# Designing a nanobody against a Comamonas DUF3297 family protein

The target is a DUF3297 family protein from Comamonas, possibly one domain of it: MTQPTERPALPDHLSIDPRSPHFVAAVFEHDVGIRFNGQERQDVEEYCVSEGWVKVPAGKTLDRKGRPLLMKLKGTVEAYYR

The starting nanobody, numbered sequentially rather than by an antibody scheme: QVQLQESGGGLVQPGGSLRLSCAASGSIVRRYNRGWYRQDPGKGRELVALISSSGGTWYAGSVKGRFTISRDNAKNTVYLEMSSLKPEDTAVYYCNAMGGSIASLRLQFWGQGTQVTVSS

Predicted starting complex, target first:
Amino acid sequence: MTQPTERPALPDHLSIDPRSPHFVAAVFEHDVGIRFNGQERQDVEEYCVSEGWVKVPAGKTLDRKGRPLLMKLKGTVEAYYR
Amino acid sequence: QVQLQESGGGLVQPGGSLRLSCAASGSIVRRYNRGWYRQDPGKGRELVALISSSGGTWYAGSVKGRFTISRDNAKNTVYLEMSSLKPEDTAVYYCNAMGGSIASLRLQFWGQGTQVTVSS
């Protein structure tokens, strides 16, 4: 019988980018959902709940350092564990 | 469907080096984060290294400075170059492909594992 590990509290600011100070590896062991303006989004790479934004890919365009260009969308953000 | 296959494990003396490879089927993996995990007998899997689709890397504190993850998107392959190996690095090493967004991390694919043993 497998016991779930204790889940960390979802941070106010979270990024999937391992170079970011907002990367929290323990969160990625769990199933996270993101709603933006009340709608589920599957493409969020970074969020901040208190500042009210998400970052999503702007296509496949990369910056000069090889990182994907991200588009910041301002709105109501909810992060939750499924 | 994505399939992952690890190779490069083996027996090595302390201080030695190994290079693990993880080949993937399917071009969709280029959009995924790729990682290496390890598992000792009787313990859970530990994330060892992660490389994002854009090439950003992360390492567990226990391996930082000794292990290097890289990817070759043309070959759909990631590598883990391990140096200064210690007995505590002994484990089965699994490669993984994870979705490239916070909400897609549950969409994970795993290899079968390759044994690394560090012993004199």

Every structure and outcome here is a computational prediction about the interface, and none has been measured.

## The CDR3 loop

Does Ser101Asn weaken binding, given that the binder's serine hydrogen-bonds to the backbone of target Gln42 and rests against Asp43? No, predicted binding is essentially unaffected, and the starting design remains the running best. The asparagine cannot be placed with confidence, so we cannot say what it touches.

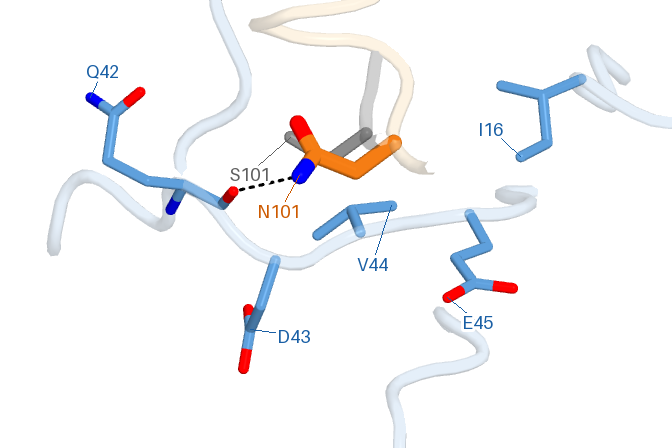
Ser101Asn near target Gln42, Asp43 and Glu45, with the old side chain gray, the new one orange and target residues blue. Only one of the repeated predictions is pictured each time, with dashes for its possible hydrogen bonds; the discussion ignores those that don't recur across predictions.

Next door, the binder's Gly100 only grazes target Ile16 and Glu45. Does binding go up, go down or stay flat after Gly100Pro? Up, the prediction says, and this becomes the running best. Proline makes the same faint contacts. Because its ring restricts the backbone, it may help by holding CDR3 in a shape that fits the target.

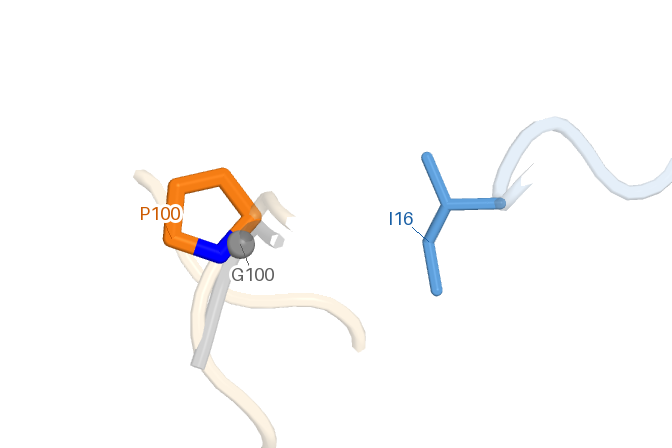
Gly100Pro beside target Ile16.

## CDR2 and the target's arginines

How does Gly55Asp alter the interaction, when this CDR2 glycine just brushes target Arg19? It leaves the predicted interaction about the same and is not kept. The aspartate also just brushes Arg19, apparently too loosely for the opposite charges to pair.

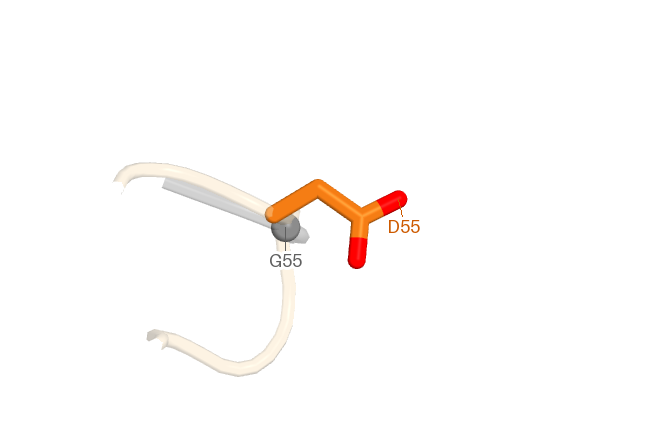
Gly55Asp, with no target residue close enough to draw.

One position earlier, the binder's Ser54 lies against target Arg67. Does Ser54Asp weaken the interaction? No, the modelled interaction tightens, and the mutation joins the running best. Asp54 keeps that packing and forms salt bridges with both Arg19 and Arg67, although framework Leu47 loses contact with target Glu29. Compared with the previous round, the likely difference is placement: here the carboxylate reaches two positive side chains.

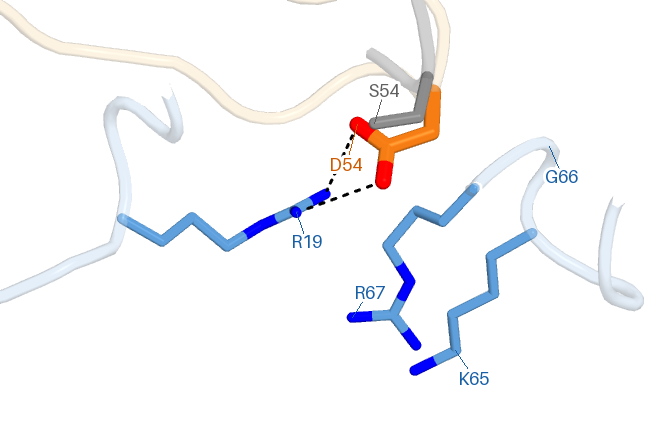
Ser54Asp among target Arg19, Lys65, Gly66 and Arg67.

## The tip and flanks of CDR3

The binder's Leu107 has no steady contact with the target. Up, down or flat after Leu107Asp? Flat, by prediction, so leucine stays. The aspartate finds no partner either, which probably explains why so different a side chain matters so little.

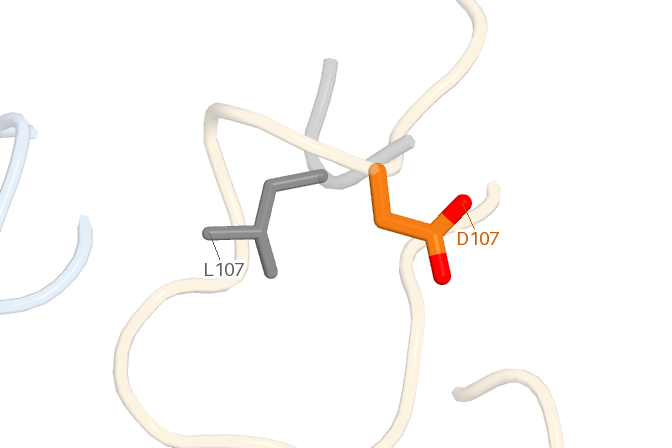
Leu107Asp, with the old binder laid onto the new pose and no target residue close enough to draw.

What do Met98Leu, Pro100Ser and Ile102Phe do together? In the binder, Met98 has no steady contact and Pro100 skims target Ile16 and Glu45. Ile102 nestles among target Leu14, Phe28, Val32, Ile34, Glu45, Glu46 and Tyr47, with a backbone-to-backbone hydrogen bond to Val44.

The predicted interaction is diminished, and all three are dropped. Leu98 grazes target Phe28, and Ser100 makes the same light contacts as proline. Phe102 reaches further, adding packing against Ser15, Ile16 and Val44, but loses the hydrogen bond. A crowded pocket or a looser loop could be responsible, and this round cannot separate them.

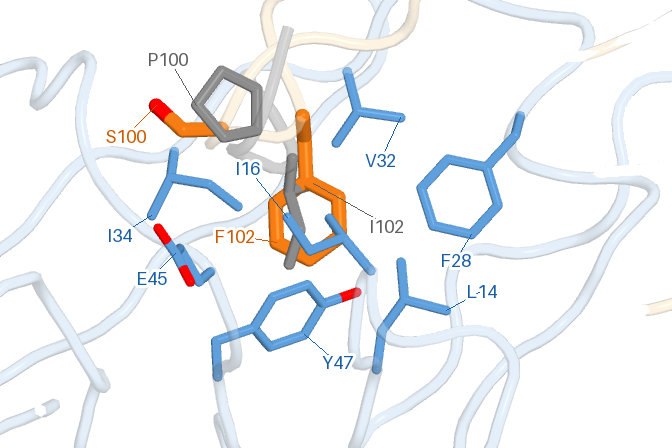
Ile102Phe and Pro100Ser with target Leu14, Ile16, Phe28, Val32, Ile34, Glu45 and Tyr47.

Does Ile102Glu, replacing that same enclosed isoleucine, weaken the interaction? Yes, the predicted loss is large, and isoleucine is retained. The pose shifts, and Glu102 leaves the pocket for a salt bridge with target Lys60. The binder's Ser101 loses Gln42 and Asp43, while its Asn33 and Ser53 find hydrogen bonds to the backbone of target Ile16 and Gly66. A charge is probably too costly to bury in a largely hydrophobic pocket bordered by glutamates.

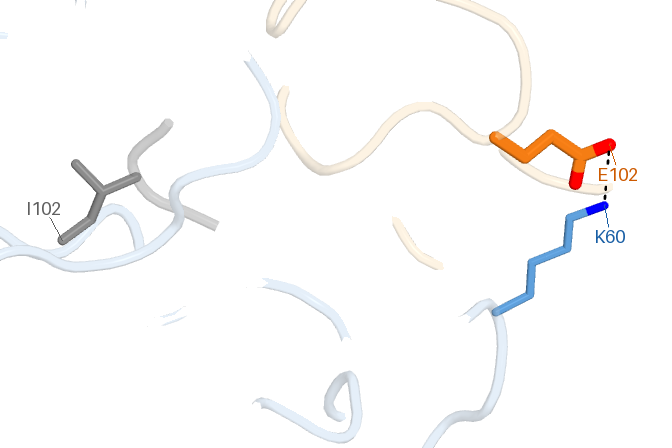
Ile102Glu and target Lys60, with the old binder laid onto the new pose.

## CDR1 and the target's Ile16

In CDR1, Val29 has no steady contact and Asn33 lightly touches target Ile16. Which way does binding move after Val29Leu with Asn33His? Up in the prediction, and both enter the running best. Leu29 still has no partner, whereas His33 presses against Ile16 and hydrogen-bonds to its backbone. The binder's Leu50 slips off target Pro18. Histidine is the more visible candidate for the gain, but neither mutation is tested alone.

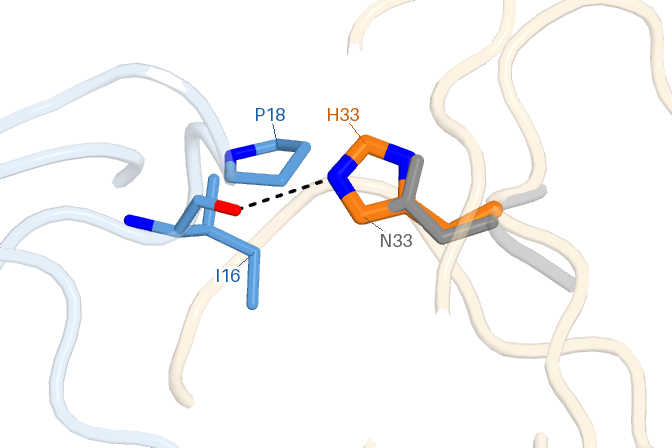
Asn33His beside target Ile16 and Pro18.

## Across CDR2 and CDR3

How do Gly56Phe and Ser101Lys alter the interaction? The binder's Gly56 brushes target Pro18 and Arg19, while Ser101 has its hydrogen bond to Gln42 and its contact with Asp43. The pair diminishes the modelled interaction and is set aside.

Phe56 packs against Pro18 and Arg19. Lys101 keeps Asp43 and forms a salt bridge with Glu45, but gives up the Gln42 bond. Elsewhere, the binder's Tyr37, Leu47 and Leu50 gain packing, yet Tyr37 loses its hydrogen bond to target Phe28, Ser52 leaves Pro18 and Asp54 stops packing on Arg67. The two larger side chains may disturb more than they add.

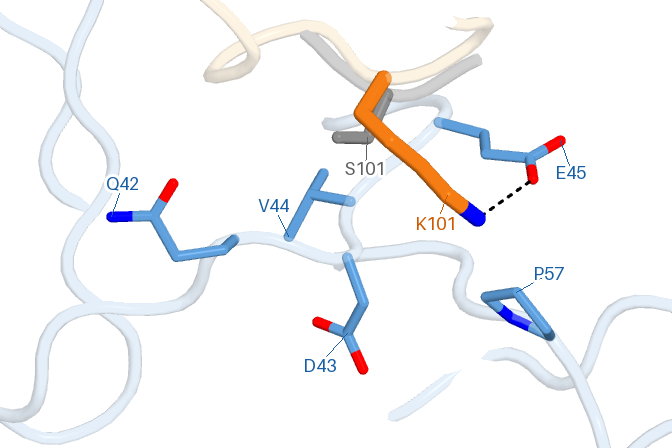
Ser101Lys near target Gln42, Asp43, Val44, Glu45 and Pro57.

At the base of CDR3, Met98 now grazes target Ile16. Does Met98Arg weaken binding? No, predicted binding tightens, and Arg98 is carried forward. It only brushes Ile16 and Phe28, and the binder's His33 loses its hydrogen bond to Ile16. These contacts do not explain the gain.

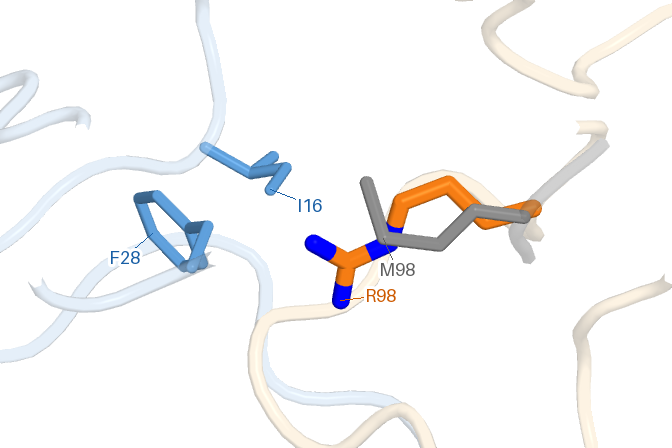
Met98Arg beside target Ile16 and Phe28.

The binder's Ala103 sits against target Gln42. Is binding up, down or flat after Ala103Ser? The computed answer is flat, and alanine stays. Serine exchanges that contact for a hydrogen bond to the backbone of target Val32. A hydroxyl must give up water to make such a bond, so the trade may be roughly even.

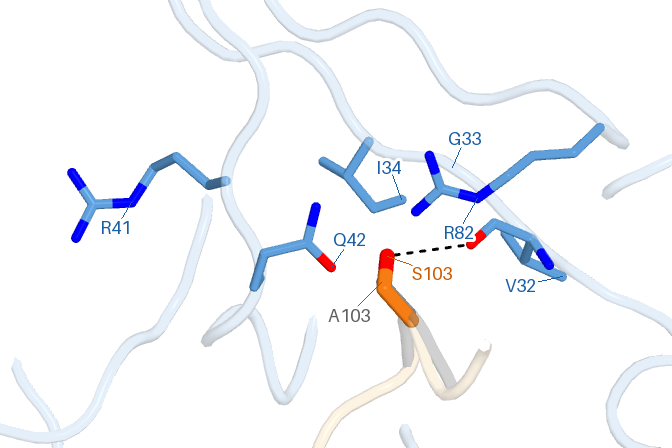
Ala103Ser among target Val32, Gly33, Ile34, Arg41, Gln42 and Arg82.

The binder's Leu50 now rests on target Pro18 and Phe23, Gly56 skims Pro18 and Arg19, and Arg98 skims Ile16 and Phe28. What follows from Leu50Ile, Gly56Asp and Arg98Asn together? The predicted interaction is greatly diminished, and none is kept.

Ile50 holds only Phe23, and Asn98 has no steady contact. Asp56 forms a salt bridge with Arg19 but lies near the like charge of target Asp17. Meanwhile, the binder's Asp54 loses its own bridge to Arg19 and Trp58 leaves Pro18, though Leu47 regains Glu29. The aspartates may be competing for one arginine, but any of the three mutations could contribute.

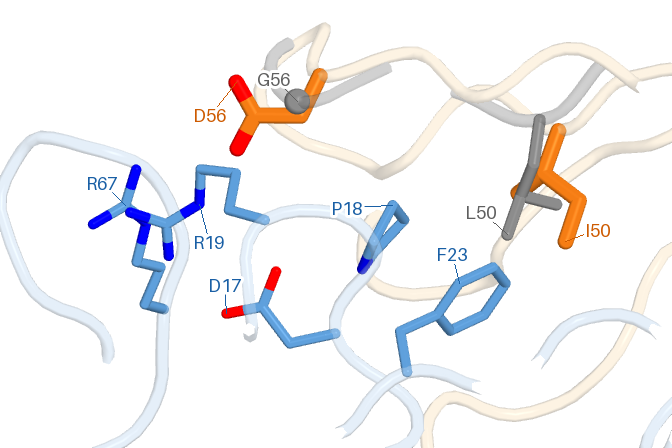
Gly56Asp and Leu50Ile with target Asp17, Pro18, Arg19, Phe23 and Arg67.

## The rim of the interface

In CDR1, Arg31 forms a salt bridge with target Glu45 and leans on Pro68. Does Arg31Phe weaken the interaction? No, it is essentially unaffected in the prediction, and the running best stands. Phe31 settles against target Leu62 instead, and the binder's His33 packs against Ile16. Either the new packing compensates, or the salt bridge was worth little.

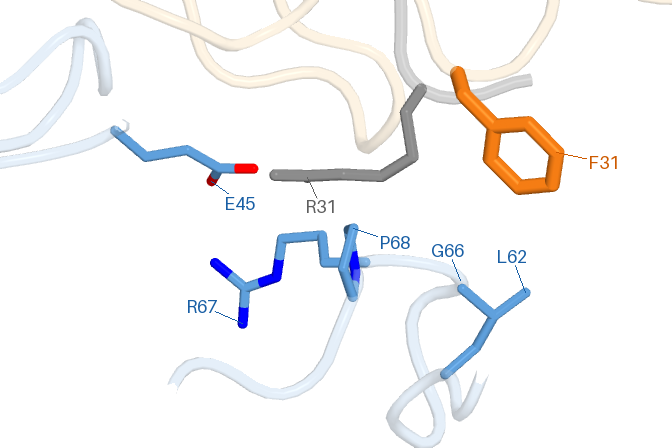
Arg31Phe near target Glu45, Leu62, Gly66, Arg67 and Pro68.

The binder's Thr57 makes only glancing contact with target Pro18. Up, down or flat after Thr57Leu? Predicted binding is flat, so threonine remains. Leucine gets no better hold on Pro18, and neighbouring Trp58 loses its contact there. The added hydrophobic bulk seems to have nothing to fill.

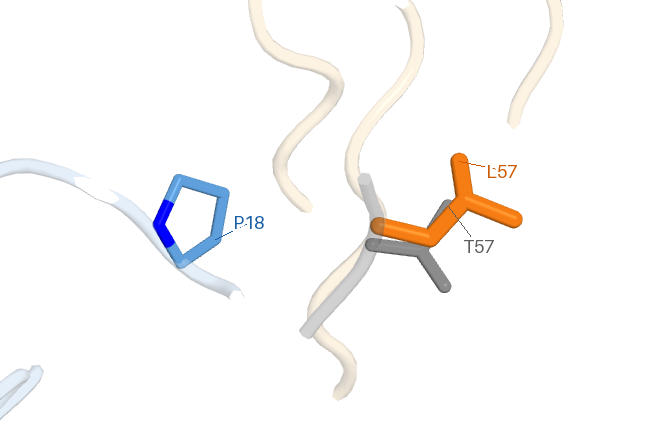
Thr57Leu beside target Pro18.

## The arginine patch and the pocket

How do Asp54Ser and Pro100Gly, both returns to starting residues, alter the interaction? The binder's Asp54 bridges target Arg19 and Arg67, and Pro100 now rests against Glu45. The modelled interaction is sharply diminished, so both reversals are discarded.

Ser54 scarcely reaches Arg67, and Gly100 only brushes Ile16 and Glu45. The binder's Arg31 also leaves target Pro68, while His33 packs against Ile16. The individual shares are unknown, but the loss agrees with the earlier rounds in which aspartate and proline each helped alone.

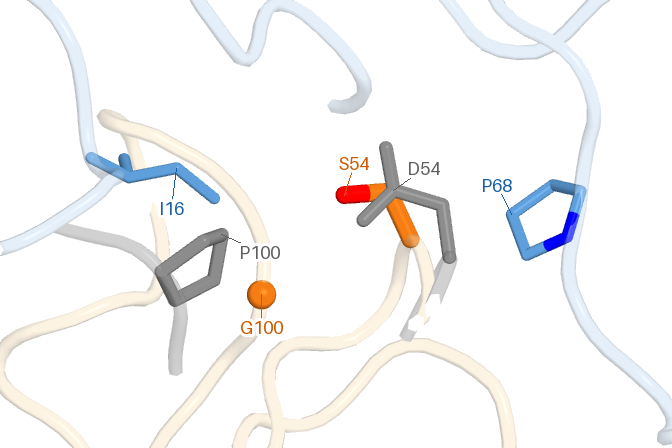
Asp54Ser and Pro100Gly with target Ile16 and Pro68, the old binder laid onto the new pose.

Does Ile102Phe by itself weaken the interaction, with the binder's isoleucine still filling its pocket and bonded to the backbone of target Val44? Yes, the prediction shows a large loss, and isoleucine stays. This time Phe102 keeps the hydrogen bond, adding Ser15 and Ile16 but losing Phe28. The binder's His33 and Leu50 pick up Phe28, His33 bonds to the Ile16 backbone, and Trp58 leaves Pro18.

Phenylalanine thus fares poorly with or without the Val44 bond. The likely problem is shape, with a broad, flat ring fitting less well than a compact, branched side chain.

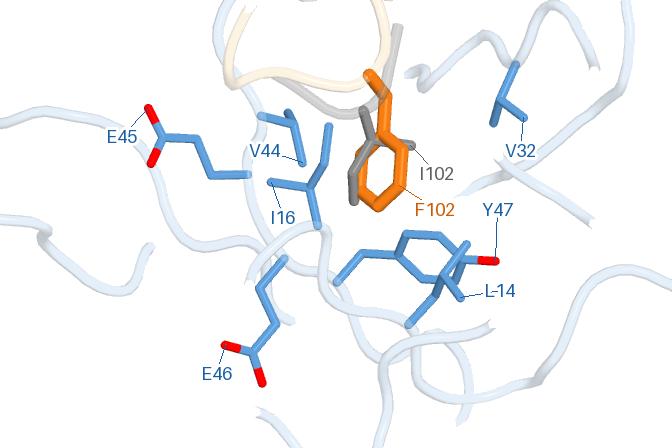
Ile102Phe among target Leu14, Ile16, Val32, Val44, Glu45, Glu46 and Tyr47.

## The framing of CDR1 and CDR3

The binder's Ile28, Gly99 and Arg106 have no steady contacts at this stage, although Arg106 paired with target Asp31 in the starting design. Where does binding go after Ile28Asp, Gly99Pro and Arg106Gly? Up, as computed, and all three join the running best.

None of the new residues has a steady contact either. Instead, the binder's Leu47, Arg98 and Ala103 gain packing against target Glu29, Ile16 and Gly33 respectively, while Arg31 loses Glu45 and Pro68. A change in loop shape is plausible, but no single mutation can take the credit.

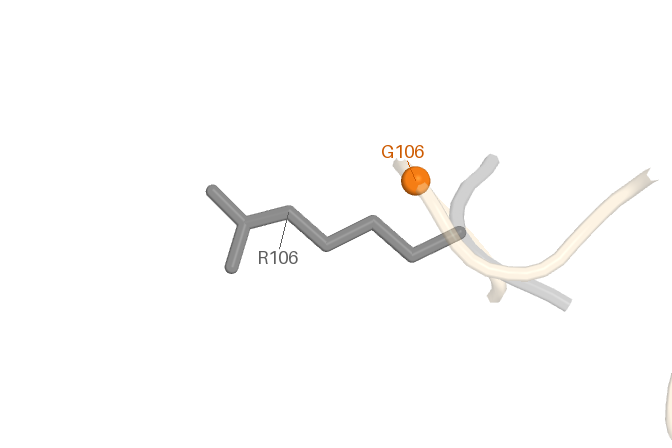
Arg106Gly, with no target residue close enough to draw.

How does His33Leu alter the interaction, now that the binder's histidine only skims target Ile16 and Pro18? It leaves predicted binding about where it was, and histidine is kept. Leucine packs against both residues, so closer contact here apparently offers no advantage over histidine.

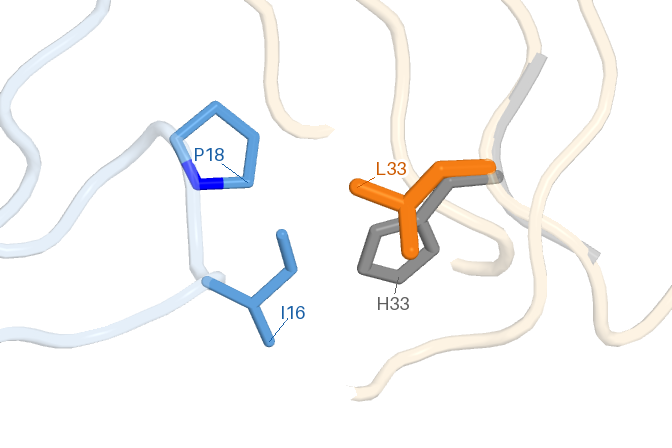
His33Leu beside target Ile16 and Pro18.

## What the target asks of a binder

The best design overall carries Ile28Asp, Val29Leu, Asn33His, Ser54Asp, Met98Arg, Gly99Pro, Gly100Pro and Arg106Gly. Its interface is confidently modelled, and it is predicted to bind far better than the start.

Its sequence is: QVQLQESGGGLVQPGGSLRLSCAASGSDLRRYHRGWYRQDPGKGRELVALISSDGGTWYAGSVKGRFTISRDNAKNTVYLEMSSLKPEDTAVYYCNARPPSIASLGLQFWGQGTQVTVSS

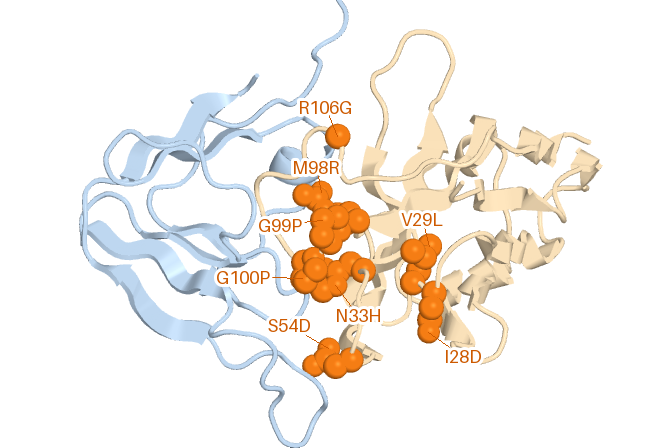
The whole final complex, with the target pale blue, the binder pale orange and side chains that differ from the start as orange spheres.

The predictions favor a compact hydrophobic anchor at binder position 102, with isoleucine in the pocket formed by target Leu14, Phe28, Val32, Ile34 and Tyr47 and its backbone bonded to Val44. Around it, they favor proline at 100 and arginine at 98, while serine at 101 supplies a hydrogen bond to target Gln42. In CDR2, they favor aspartate at 54, where it reaches both target Arg19 and Arg67.

The binder's Leu50, Ser52 and Trp58 cover target Pro18, with Leu50 and Trp58 also on Phe23, and framework Tyr37 and Leu47 meet the helix around Glu29. These contacts support the final model, though none is tested by a mutation of its own. Binder positions 31, 33, 55, 57, 103 and 107 tolerate the single substitutions tried.

The predictions argue against glutamate or phenylalanine at 102. They also suggest caution in replacing Gly56, although that evidence comes only from combined mutations. A new salt bridge or extra packing is not enough by itself: on this target, the favored designs preserve the fit of the CDR3 anchor and the pairing with both arginines.